# Fitting a minibinder to a DinB family protein

The surface covered by this binder is mostly helical, a mix of aromatic, aliphatic and charged side chains with the target's N-terminus at one edge. It belongs to a DinB family protein from Lishizhenia, and the binder is an 85-residue miniprotein with three helices.

Target sequence: MACNLDWSRHICLHDDHINGAVKKEMSHIINYHHQLNQSLLKEEQESELWDSFSIYDFEALHHDNYLRTQSILEQDIPQYTLENNLGFYHNYKIEDLLFDLFQHSAHHRGKISLLFKQLELPAKTHSYLLYKRGL

Starting binder: SNEMELLRLLLQRLRAKGISEDELDELLRAFMIFEMFEGGADDDDFEDVDFDEFMADEDVDEEDIIEWAMQRWLRELRRLIDRVN

Here is the predicted structure of the unmutated complex.
């Protein structure tokens, strides 16, 4: 069970009660991942990091992001030269880029979790035993 | 494809670079515990987890425990990546 997909489904379950801040945070997770994929594929950036999507598109957009990343990883390229915001090129090992992706997603999901508490919305349902047995 | 599949692919690369199965299992356990806190699971879901070892501060409230669990799992992942890179 994937955290971003599970949270996207949970947001949709509460569509009448969520606010623009939740929508903005999840849209940002999607855009960050999309821009990483485009950078690894040497594509021009198509969107801004904080562009908003419909909450009903979140699950499909995450799925597309994961499929592209999985395809990139299957190329078995160990490092990438990417341009930073200052115009300098750096070599990044793929493990470091994946770490950055996981860290970014987890950070912003933490904000969504706190926003749900502030809105008095129920926590996302999760079963540790089911997840453990699926391994 | 999902985030868990990406994590599995990363763990396979770490395994290929010499990280032991025991260390990969501990990392995956830390990840699942973070996922559980993030989702708001109750204490009954924690039967198989050594919380004294996992949690350094038993007075951590729920907001801090999510951040703490996140930082713990990511710190362990960073440590393993640094060891093989």

All complexes here are computer models, and the binding outcomes drawn from them are predictions, not measurements. Each variant is built on, and compared with, the best design so far, called the template. Mutations always refer to the binder.

## The first helix and its neighbors

What does E3M/M70N do to the starting design? Predicted affinity falls. The binder's Glu3 forms a salt bridge with target Arg109, and methionine loses it while still resting against target Tyr66 and Phe102. On the third helix, Asn70 only grazes target Ala106, where Met70 lay against both Ala106 and His107. The pose shifts too, and neither mutation can be blamed alone.

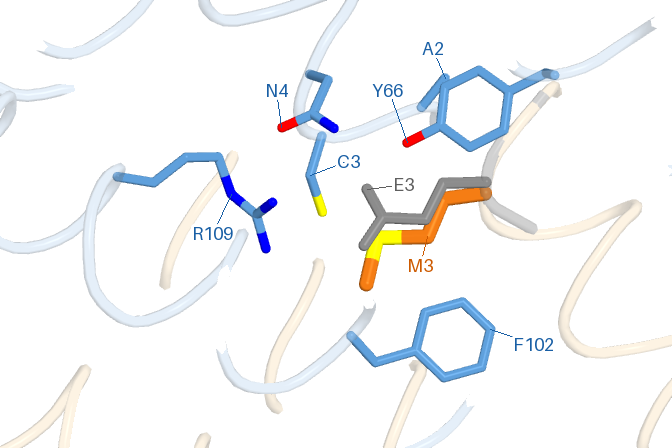
E3M near target Tyr66, Phe102 and Arg109, with the old side chain gray, the new one orange and target residues blue. In every panel, a dashed line is a polar contact in that particular model; a bond that most other predictions lack is treated as absent in the text.

How does L7A fare? It is predicted to bind far worse. The binder's Leu7 leans on target Phe102, whereas alanine makes no lasting contact and the binder moves. The likely cause is lost hydrophobic bulk, which may support the binder's own helices as well as cover the ring.

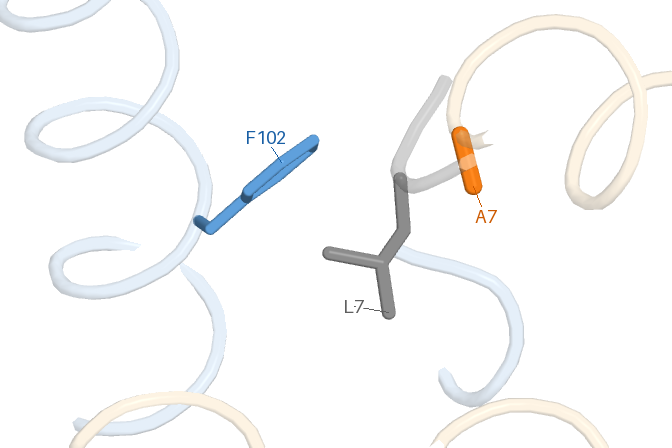
L7A beside target Phe102.

## Around the second helix

What happens with E35N/E38D? Predicted affinity is essentially unchanged. The binder's Asn35 keeps a contact with target Cys3, adds a hydrogen bond to its backbone and reaches target Met1. The shorter Asp38 gives up glutamate's contacts with target Trp7 and Arg109, salt bridge included. Gain and loss may cancel in the shifted pose, and the template stays.

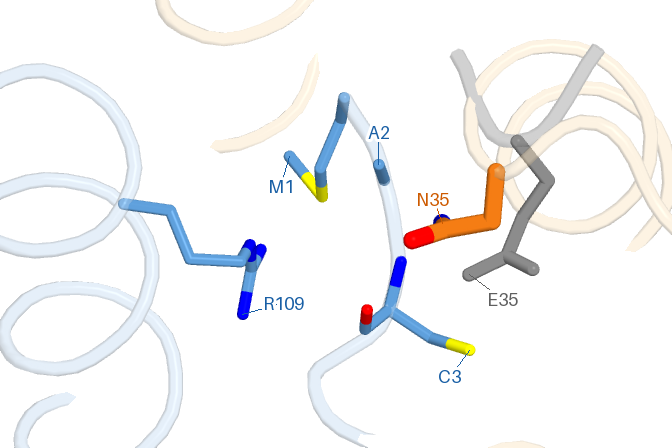
E35N near target Met1, Ala2, Cys3 and Arg109, with the old binder laid onto the new pose.

And K17L/M36Q? The modelled interaction gets weaker. Leucine cannot reproduce the salt bridge from the binder's Lys17, on the first helix, to target Glu95. Polar Gln36 loses methionine's packing against target His126 and Tyr128. Either loss could matter, and the pose changes as well.

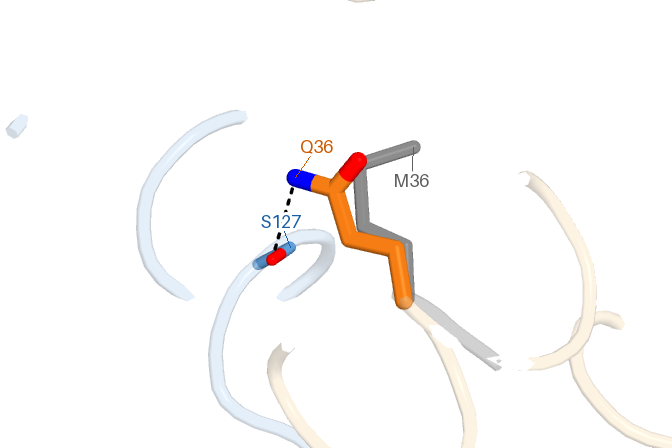
M36Q near target Ser127, with the old binder laid onto the new pose.

Where does E35Y/D43S land? It is superior by the score and becomes the template. The binder's Tyr35 rests against target Ala2 and Cys3, where glutamate reached only Cys3, while loop position 43 has no stable target contact before or after. A broad ring plausibly suits the target's N-terminus, but with two mutations and a shifted pose, the credit stays with the pair.

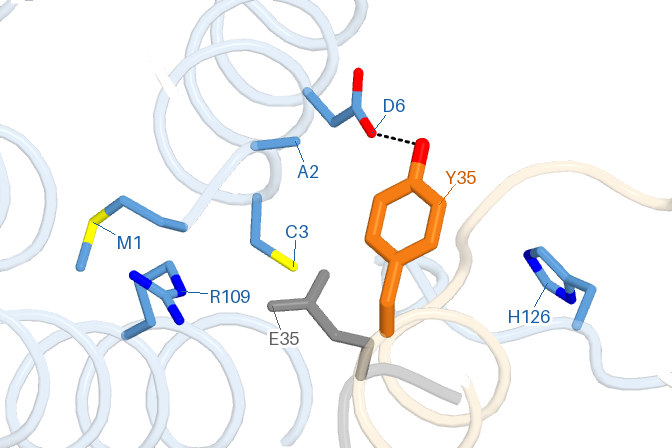
E35Y among target Met1, Ala2, Cys3, Asp6, Arg109 and His126.

## The third helix and the flanking contacts

What comes of R13K/E63D? Predicted affinity falls sharply, and no reliable pose emerges. In the template, the first helix's Arg13 hydrogen bonds to target Gln79, lies against Ile94 and pairs with Glu95, while the binder's Glu63 hydrogen bonds to target Ser113. Both mutations preserve charge, so reach or hydrogen-bonding geometry may matter at one or both sites.

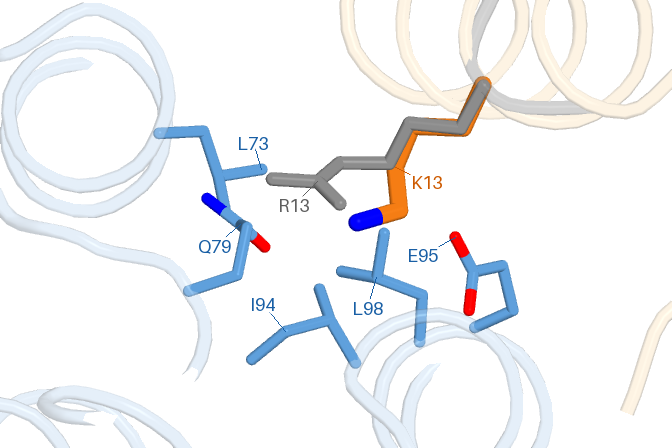
R13K near target Leu73, Gln79, Ile94, Glu95 and Leu98, with the variant laid onto the earlier design's pose.

What is the effect of I66R? The modelled interaction gets stronger, and the mutation joins the template. The binder's Ile66 has no persistent target contact, but arginine reaches the backbone of target Ala106 and hydrogen bonds to it. Binder Leu6 and Phe34 also regain contact with target Phe102 and Ala106, respectively. These gains apparently outweigh having a positive charge close to target Arg109.

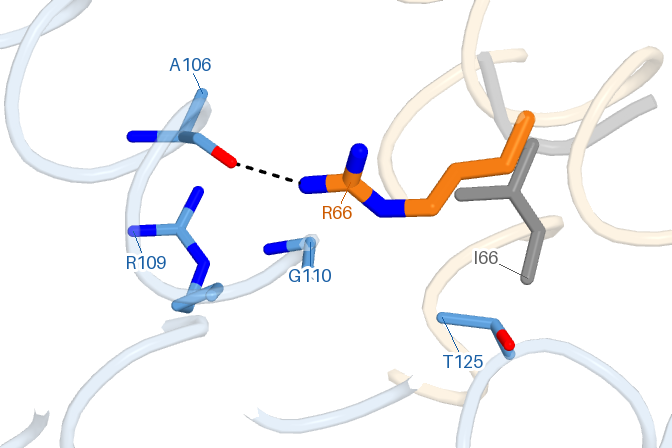
I66R among target Ala106, Arg109, Gly110 and Thr125.

## The long loop and its adjoining helices

Does E58Q alter the outcome? Predicted affinity holds level. The binder's Glu58 takes part in a backbone hydrogen bond with target Arg133, and Gln58 keeps no regular contact. That bond seems to contribute little, and the template is retained.

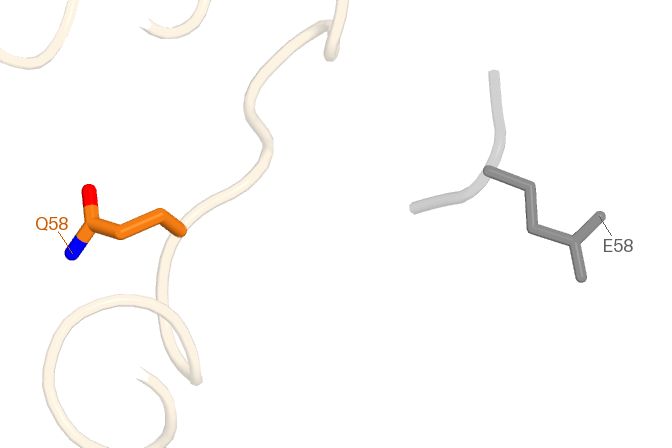
E58Q, with the old binder laid onto the new pose and no target residue close enough to draw.

How about F31Y/M70N? It roughly ties the template by the score and is not kept. Neither ring at binder position 31 settles against the target, and Asn70 again only brushes target Ala106. Methionine therefore looks dispensable here. That hints at E3M as the source of the earlier decline, though the template has changed since.

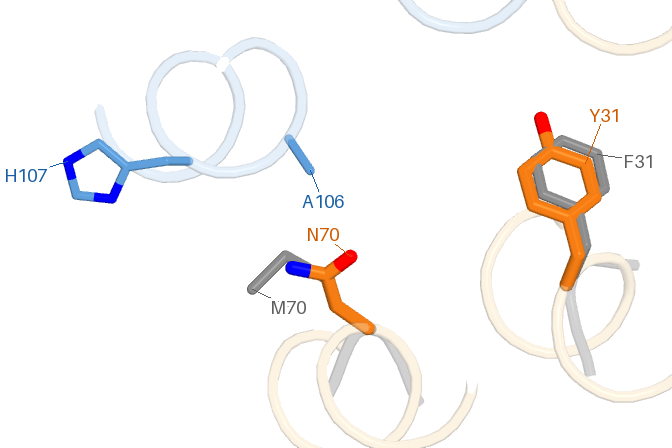
F31Y/M70N, with target Ala106 and His107.

What does F51Y bring? It is predicted to bind about as well as the template, which stays. The binder's Phe51 sits against target Tyr128, and adding a hydroxyl leaves no consistent contact. This pairing of rings appears to carry little weight.

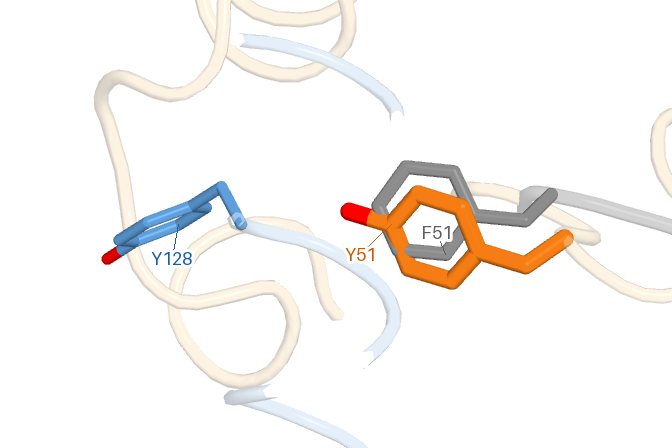
F51Y beside target Tyr128.

How does the complex respond to E38R? The modelled interaction gets much weaker. Arginine still touches target Cys3, but the salt bridge from the binder's Glu38 to target Arg109 disappears. The pose shifts, and binder Phe34, Glu63 and Arg66 lose their holds on target Ala106 and Ser113. Since Asp38 also lost the bridge in a tolerated variant, the likelier problem is a long, positive side chain near both target Arg109 and binder Arg66.

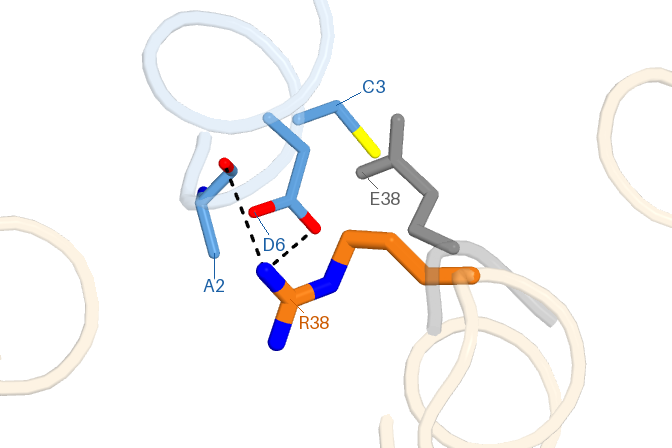
E38R near target Ala2, Cys3 and Asp6, with the old binder laid onto the new pose.

What follows from M55L? Predicted affinity hardly moves, so the template stands. Leucine drops the contact between the binder's Met55 and target Lys132, and the hydrogen bond from binder Glu63 to target Ser113 lapses too. Neither looks essential, which casts suspicion on R13K in the R13K/E63D result without proving it.

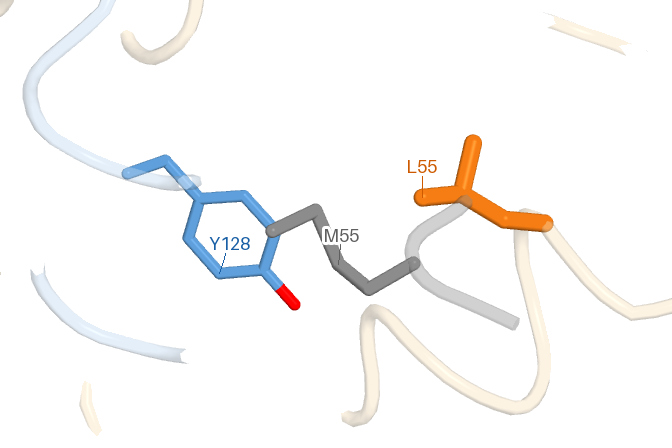
M55L near target Tyr128, with the old binder laid onto the new pose.

## Along the first helix

What about E3D/F51G? The modelled interaction is about as strong as before, and neither mutation is adopted. The binder's Glu3 pairs with target Arg109, touches Tyr66 and hydrogen bonds to the backbone of Cys3 and Asn4, while aspartate merely skims the target's N-terminus. Gly51 abandons target Tyr128. The contacts do not explain why so much can be lost, though the salt bridge alone now seems an unlikely reason for the E3M/M70N result.

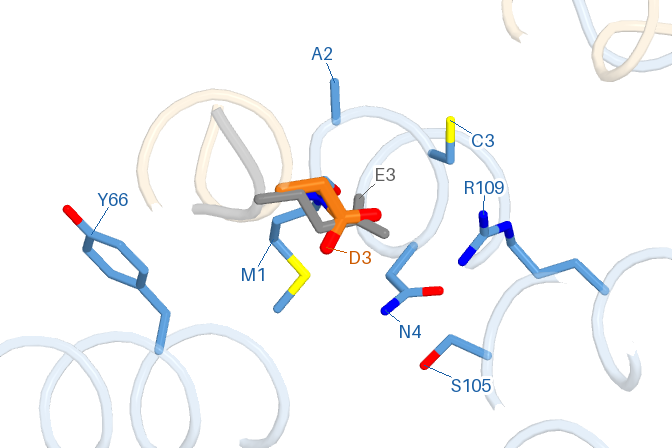
E3D near target Met1 to Asn4, Tyr66, Ser105 and Arg109.

How does E5Q/W73L compare? It is far inferior by the score. The binder's Gln5 keeps glutamate's contact with target Gln70 and adds a hydrogen bond to it. On the binder's third helix, Trp73 covers target Phe102, and the smaller leucine no longer does. Losing that large ring is the more plausible cause, echoing L7A, although W73L is not tested alone.

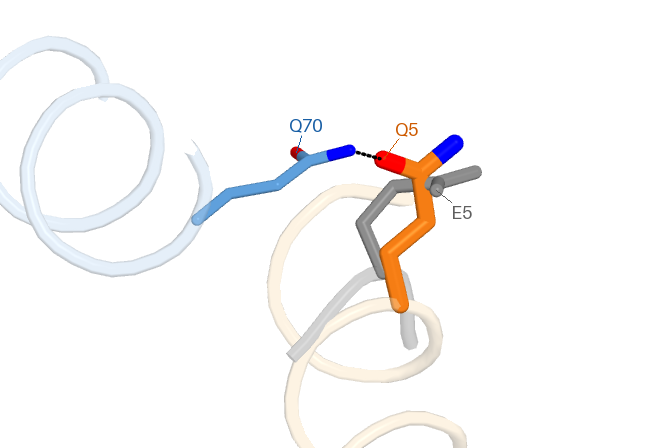
E5Q beside target Gln70.

What does E5L/L6F change? This variant is predicted to bind worse. The binder's Leu5 still meets target Gln70. Phe6 keeps leucine's contacts with target Tyr66, Thr69, Gln70 and Phe102, and adds His33, so lost contacts offer no explanation. The ring may crowd its site, or leucine may suit position 5 poorly.

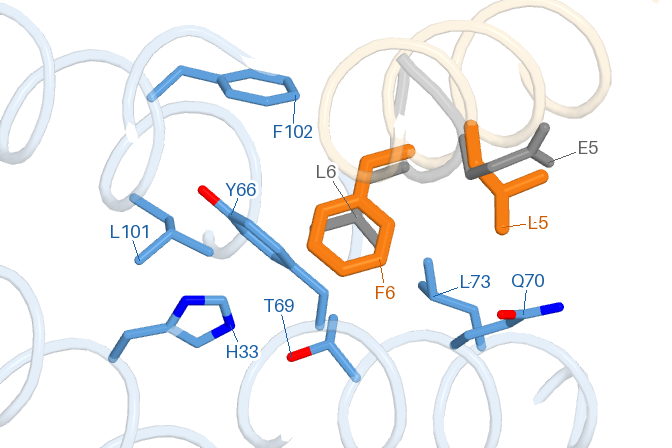
E5L/L6F among target His33, Tyr66, Thr69, Gln70, Leu73, Leu101 and Phe102.

Does L9H make a difference? Predicted affinity stays about the same, and so does the template. Histidine keeps the contact that the binder's Leu9 makes with target Leu73 but lets go of target Gln70, suggesting that this position accepts a more polar side chain.

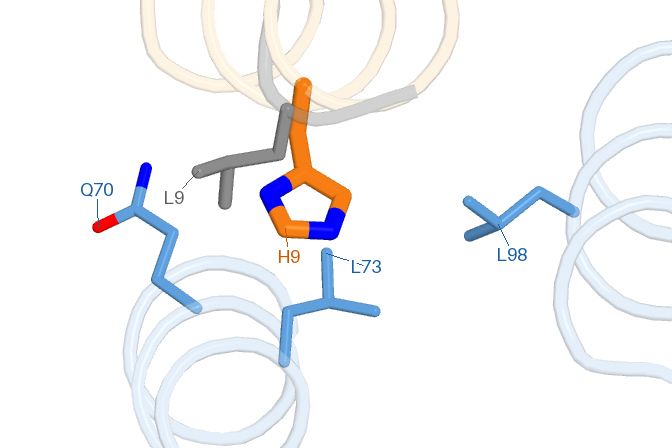
L9H near target Gln70, Leu73 and Leu98.

## The interface as a whole

The best design carries E35Y/D43S/I66R. It is predicted to bind better than the starting design, and its interface is modelled with confidence.

Final binder: SNEMELLRLLLQRLRAKGISEDELDELLRAFMIFYMFEGGADSDDFEDVDFDEFMADEDVDEEDIREWAMQRWLRELRRLIDRVN

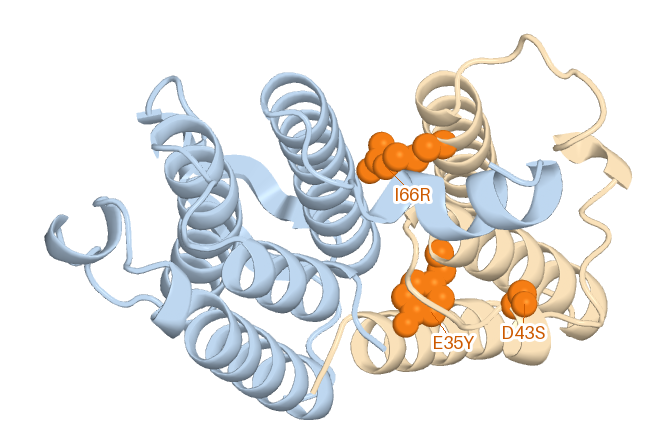
The final complex, with the target pale blue, the binder pale orange and side chains that differ from the start shown as orange spheres.

The predictions favor substantial hydrophobic side chains around target Phe102: leucine at binder position 7 and probably tryptophan at 73. Leu7 matters even though its direct contact comes and goes between models. Binder Leu6 and Leu10 complete this patch, while Leu74, Leu77 and Ile81 cover target Phe99, though only Leu6 among these five is ever mutated.

Around that center, the models prefer arginine at binder position 66, reaching the target's backbone, and tyrosine at 35 together with Ser43. They support keeping an acid at 38, and more tentatively Arg13 and Lys17 facing target Asp76 and Glu95, along with Met36. Binder positions 9, 51, 55 and 58 tolerate the changes tried. For predicted affinity, the main things to avoid are arginine at 38, smaller side chains at 7 or 73, and assuming that a swap is harmless because it preserves charge.